Fitting a minibinder to a mycobacterial DUF732 protein

Arginine and tyrosine each present two chemistries at once: a charged or polar tip, and a carbon surface that other side chains can lie against. The site on this target, a DUF732 domain-containing protein from Mycobacteriaceae, has one of each on the same helix, with proline-containing loops nearby. A 70-residue minibinder has to accommodate that mixture. All structures and binding effects described here are computed, and none is measured.

Target sequence: MSSWGTRLVASAAAAGALLGVGAGTAAAWPTPLTSDQIRYVNSARASFPTDDDTLMLVGSQMCRGLYTGKHAPDVIGEASASYGISPEQAAGVLSAARGSLCTQAPG

Starting binder sequence: QSLKEKLESFREKVKNLSPEEIAKLADKLVDEIDDIDEEAKYLDKNPDVAKYFSAETEEKLYLKKQARLQ

In the starting model, the binder's third and fifth helices meet target Arg64 and Tyr67, while its fourth lies against the target loop around Pro30. Every mutation is in the binder, and each mutant is built from and compared with the template, the best design so far.

The first mutant, p.Ala40Ser + p.Leu43Gln + p.Ala55Ile + p.Glu59Gln, is predicted to diminish binding greatly. Binder Ala40 and Leu43 normally rest on target Arg64, Ala55 on target Cys63 and Leu101, and Glu59 on target Tyr67 and Gln104. Added polarity at 40 and 43 or bulk at 55 could spoil the fit, but the mutant cannot be placed reliably.

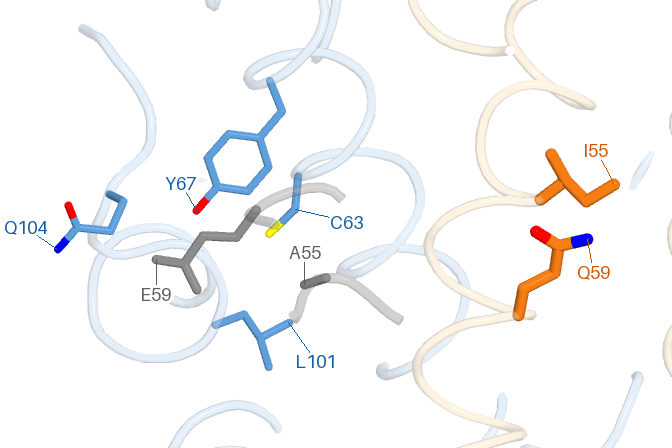
Mutations p.Ala55Ile + p.Glu59Gln are overlaid on the template's pose, with old side chains gray, new ones orange, and target Cys63, Tyr67, Leu101 and Gln104 blue. Dashes in these pictures mark polar contacts in a single prediction; only those that persist from model to model count as bonds in the text.

With p.Leu43Ile + p.Tyr52Ala + p.Glu58Arg + p.Glu59Lys, predicted binding again diminishes sharply. Binder Tyr52 loses the ring that covers target Pro30, and position 58 turns positive beside target Arg64. Either might hurt, though no dependable complex emerges to show it.

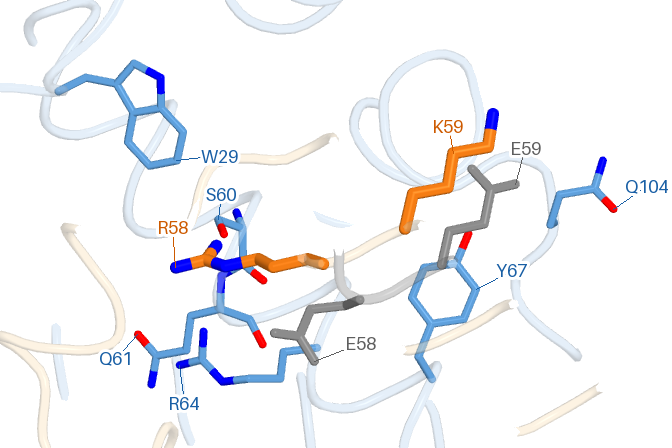
Mutations p.Glu58Arg + p.Glu59Lys are overlaid on the template's pose near target Arg64, Tyr67 and Gln104.

The combination p.Leu43Ala + p.Ala50Val + p.Lys51Phe + p.Glu58Asp is predicted to diminish binding. It shortens binder residues 43 and 58, both touching target Arg64, and replaces the lysine lying against target Ala27 and Pro30. Lost packing is plausible, but the new contacts are uncertain.

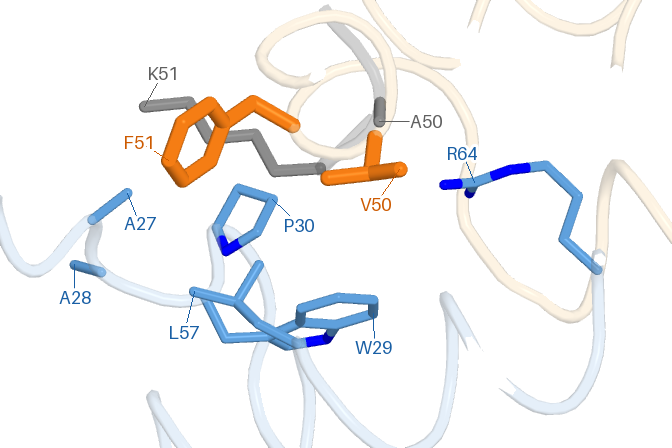
Mutations p.Ala50Val + p.Lys51Phe are overlaid on the template's pose near target Ala27, Trp29, Pro30 and Arg64.

Alone, p.Glu39Gln is expected to diminish binding. Binder Glu39 only grazes target Arg64, and the mutant's placement is unresolved, so the contacts offer little explanation.

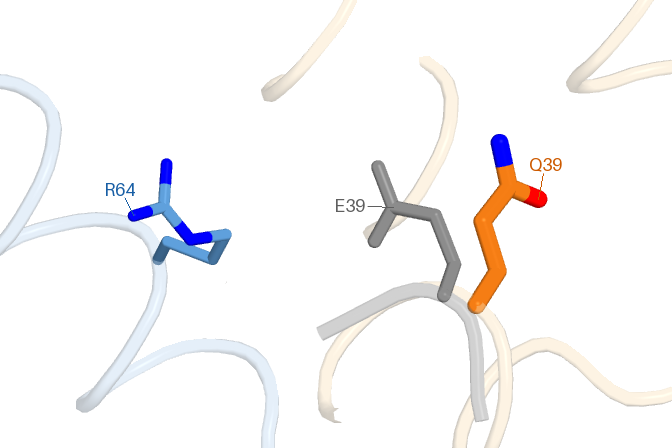
Mutation p.Glu39Gln is overlaid on the template's pose beside target Arg64.

Next, p.Arg11Lys + p.Glu58Gln + p.Glu59Arg + p.Arg68Lys is predicted to diminish binding severely. Binder residues 11 and 68 have no regular target partner, whereas 58 and 59 both meet target Tyr67. Suspicion falls on the latter pair, without a trustworthy structure to confirm it.

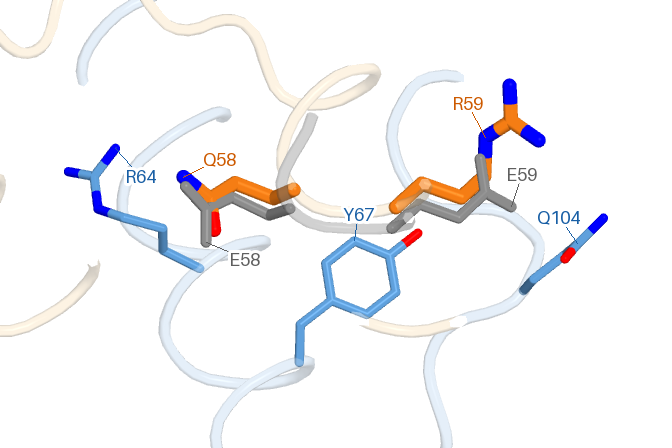
Mutations p.Glu58Gln + p.Glu59Arg appear with target Arg64, Tyr67 and Gln104.

For p.Ile36Leu + p.Glu39Asp + p.Leu43Phe + p.Ala50Glu, computed binding is greatly diminished. Binder Ile36 sits against target Tyr67 and Thr68, and the other positions border target Arg64. Reshaping this surface may disrupt its fit, although the resulting arrangement is unclear.

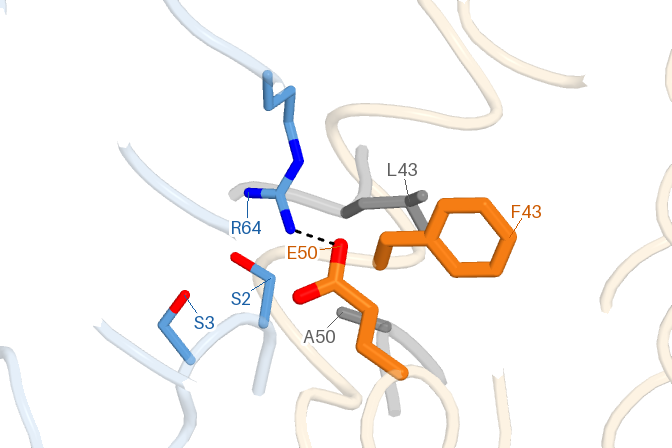
Mutations p.Leu43Phe + p.Ala50Glu appear with target Ser2 and Ser3.

The single mutation p.Glu58Lys is predicted to diminish binding greatly. Binder Glu58 lies against target Arg64 and Tyr67, and the lysine mutant finds no convincing position. Repulsion from the arginine is a reasonable inference.

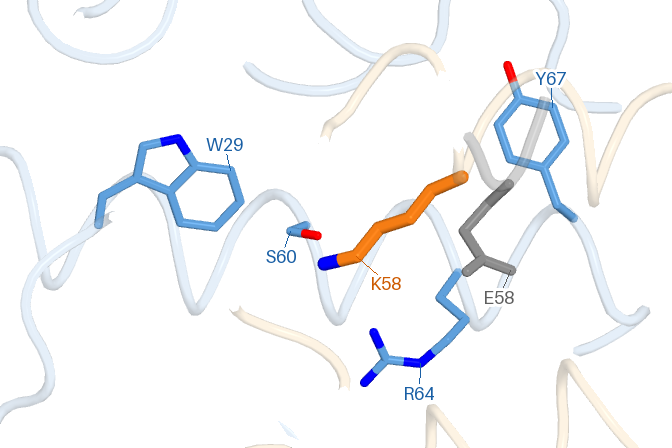
Mutation p.Glu58Lys is overlaid on the template's pose near target Trp29, Ser60, Arg64 and Tyr67.

One residue along, p.Glu59Arg is predicted to boost binding. Binder Arg59 keeps the glutamate's contacts with target Tyr67 and Gln104 and adds a hydrogen bond to the latter. Its long reach and hydrogen-donating tip probably suit that amide. This mutant becomes the template, and it suggests that the earlier loss involving Arg59 depends on the accompanying mutations.

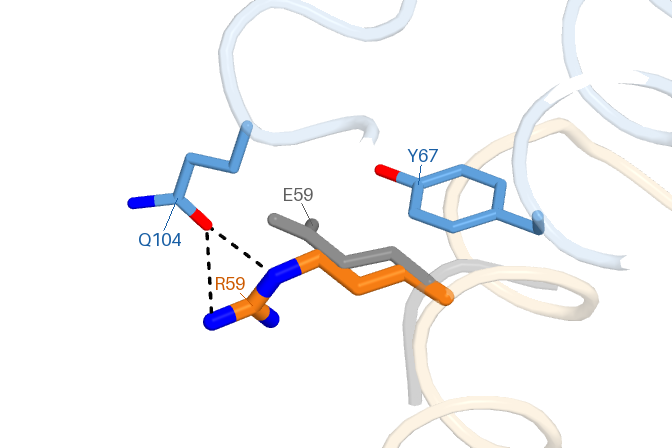
Mutation p.Glu59Arg appears with target Tyr67 and Gln104.

On this template, p.Ala40Gln + p.Leu43Phe + p.Phe53Leu + p.Tyr62Gln sharply diminishes predicted binding. Larger side chains now flank target Arg64, binder Phe53 is replaced at a backbone hydrogen bond with target Ser60, and binder Tyr62 no longer offers a ring to target Tyr67 and Pro106. Without a reliable pose, crowding and lost packing remain conjectures.

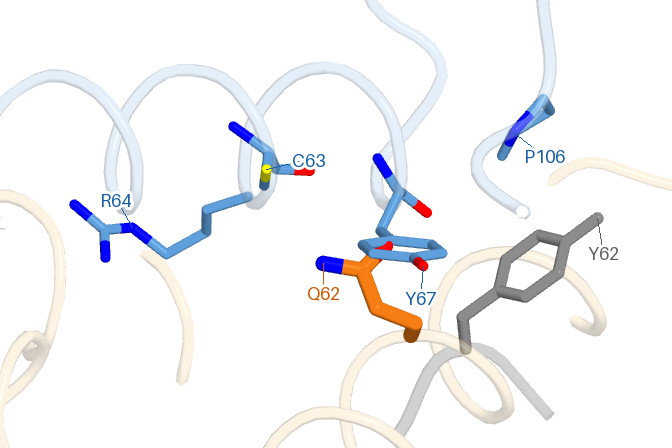
Mutation p.Tyr62Gln is overlaid on the template's pose near target Tyr67 and Pro106.

By itself, p.Glu58Asp is expected to diminish binding. The shorter acid gains a salt bridge to target Arg64 but leaves target Tyr67. Meanwhile, binder Asp44 loses its own bridge to that arginine, and binder Arg59 loses its hydrogen bond. The new ion pair apparently fails to repay these costs.

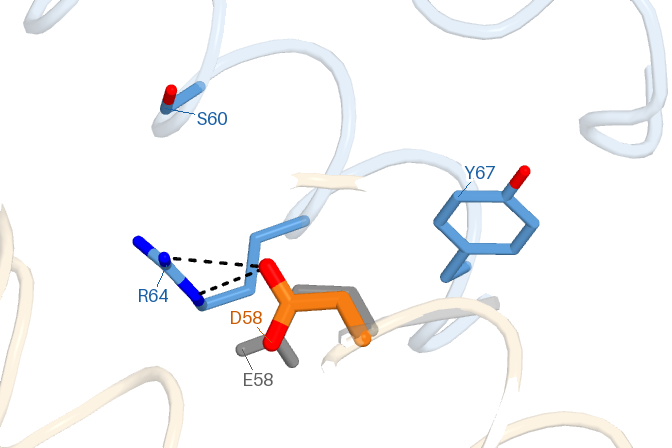
Mutation p.Glu58Asp appears with target Ser60, Arg64 and Tyr67.

The mutant p.Glu39Phe + p.Thr57Asp + p.Glu58Asp + p.Arg68Lys is predicted to boost binding greatly, and becomes the template. The binder shifts, and its Asp58 now lies against both target Arg64 and Tyr67. Binder Phe39, Asp57 and Lys68 make no lasting target contact. The new seating may accommodate the aspartate better, but no individual mutation can take the credit.

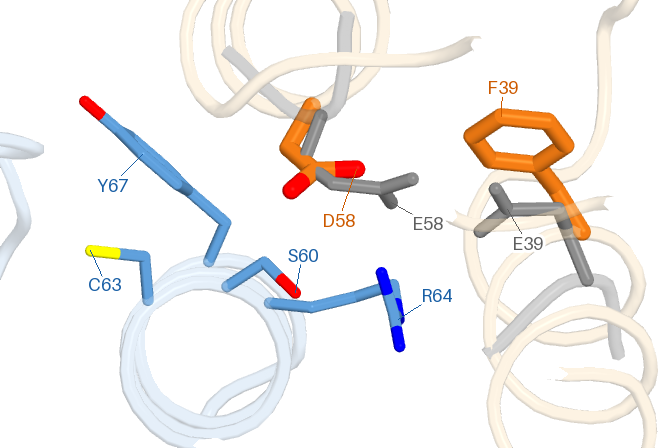
Mutations p.Glu39Phe + p.Glu58Asp appear with target Ser60, Cys63, Arg64 and Tyr67.

With p.Ser9Glu, predicted binding is essentially unchanged. Neither side chain at this position in the binder's first helix engages the target consistently, and the template stays.

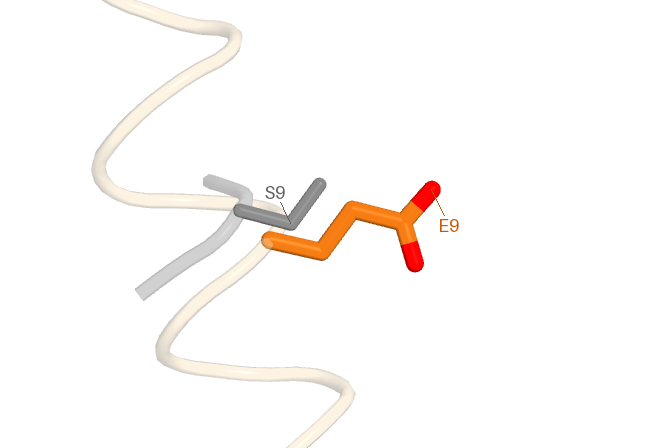
Mutation p.Ser9Glu is shown with no target residue near enough to draw.

Together, p.Ala40Gln + p.Leu43Met + p.Ala55Ile + p.Tyr62Phe are predicted to diminish binding severely. Binder Ala40 and Ala55 rest on target Arg64 and Cys63 respectively. Where a methyl already reaches the target, larger groups may force the surfaces apart, though this complex is too uncertain to tell.

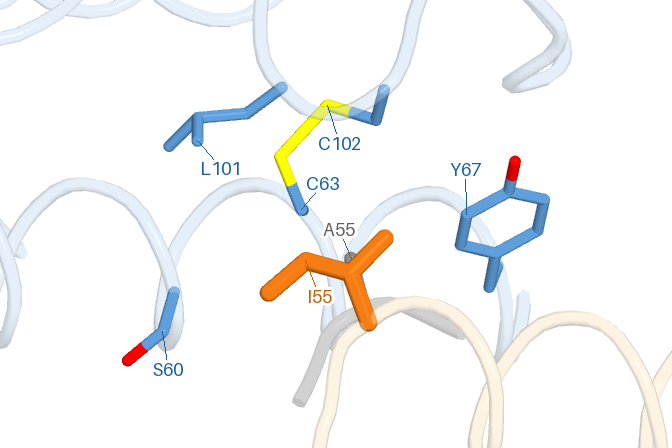
Mutation p.Ala55Ile appears with target Cys63, Leu101 and Cys102.

The mutation p.Asp44Ser diminishes computed binding. Binder Asp44 forms a salt bridge with target Arg64, whereas the neutral serine holds no persistent contact. The binder moves and its Asp58 takes up a bridge to the arginine, seemingly an inadequate substitute.

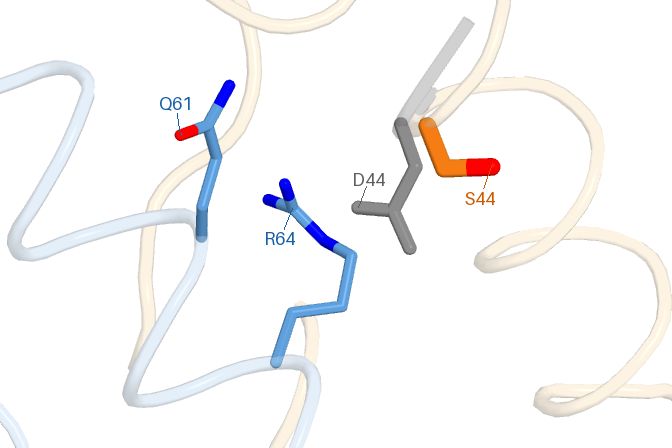
Mutation p.Asp44Ser appears with target Gln61 and Arg64.

For p.Leu7Phe, binding is predicted to stay about level. Neither leucine nor the larger ring reaches the target steadily from the first helix, and the mutation is not kept.

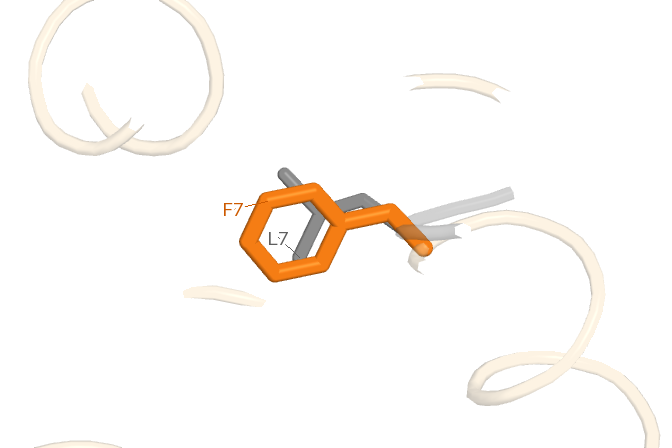
Mutation p.Leu7Phe is shown with no target residue within drawing range.

The set p.Ile36Ala + p.Asp44Ala + p.Lys51Val + p.Tyr62Val is expected to diminish binding greatly. It removes the acid paired with target Arg64 and trims side chains around target Tyr67. It also replaces binder Lys51, which in this template hydrogen-bonds to the backbone of target Ala28 and lies along target Trp29 and Pro30. These losses probably accumulate, but the mutant has no well-defined placement.

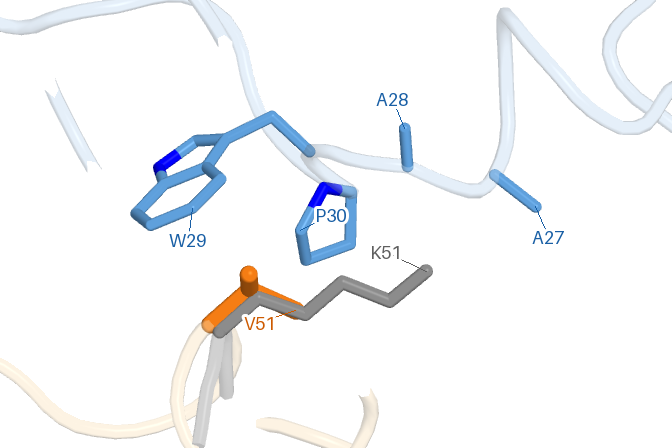
Mutation p.Lys51Val is overlaid on the template's pose near target Ala27, Ala28, Trp29 and Pro30.

The mutant p.Arg11Lys + p.Val30Ile + p.Lys41Asp + p.Asp58Ile is predicted to boost binding, and is kept. Of the new binder residues, only Ile58 touches the target consistently, meeting Arg64 and Tyr67 as the aspartate does. A nonpolar side chain may suit their carbon surfaces, though its effect is not isolated. The gain comes despite binder Ile36 leaving target Tyr67 and binder Asp44 approaching the like charge of target Glu78.

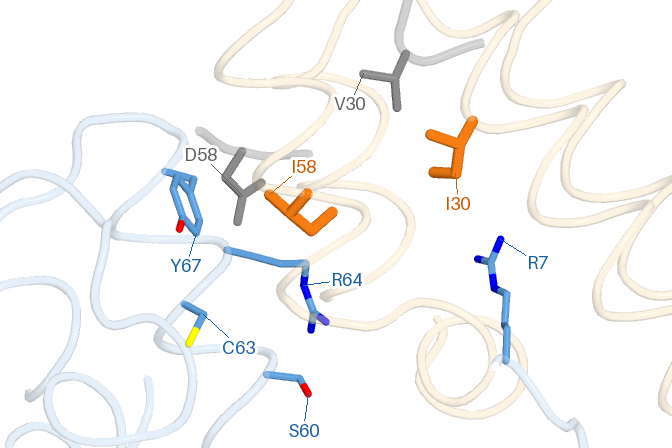
Mutations p.Val30Ile + p.Asp58Ile appear with target Arg7, Ser60, Cys63, Arg64 and Tyr67.

This is the best design overall, with predicted binding greatly boosted over the start. It carries p.Arg11Lys + p.Val30Ile + p.Glu39Phe + p.Lys41Asp + p.Thr57Asp + p.Glu58Ile + p.Glu59Arg + p.Arg68Lys, and its interface is modelled with confidence.

Final binder sequence: QSLKEKLESFKEKVKNLSPEEIAKLADKLIDEIDDIDEFADYLDKNPDVAKYFSAEDIRKLYLKKQAKLQ

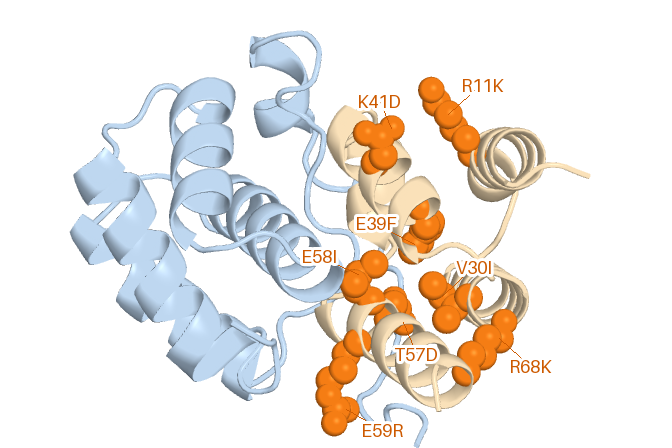
The whole final complex shows the target in pale blue and the binder in pale orange, with side chains that differ from the start as orange spheres.

The predictions favor a binder that meets target Arg64 with an acid at position 44 and packing from positions 40, 43 and 58. Position 58 does best when it also reaches target Tyr67, and it need not be acidic, since isoleucine serves in the best design. At binder position 59, arginine is favored over glutamate against target Tyr67 and Gln104, although its hydrogen bond is absent from the final model.

Around this center, the favored design keeps Ile36 on target Thr68, a small Ala55 on target Cys63 and Leu101, a long Lys51 and aromatic Tyr52 on the target's Pro30 loop, and Tyr62 on target Tyr67 and Pro106. These preferences, like those for binder Ala40 and Leu43, are tentative because the positions change only in groups. The predictions argue against lysine at 58, against trading the Asp44 salt bridge for one from 58, and, less certainly, against enlarging the interface alanines or stripping away the tyrosine rings.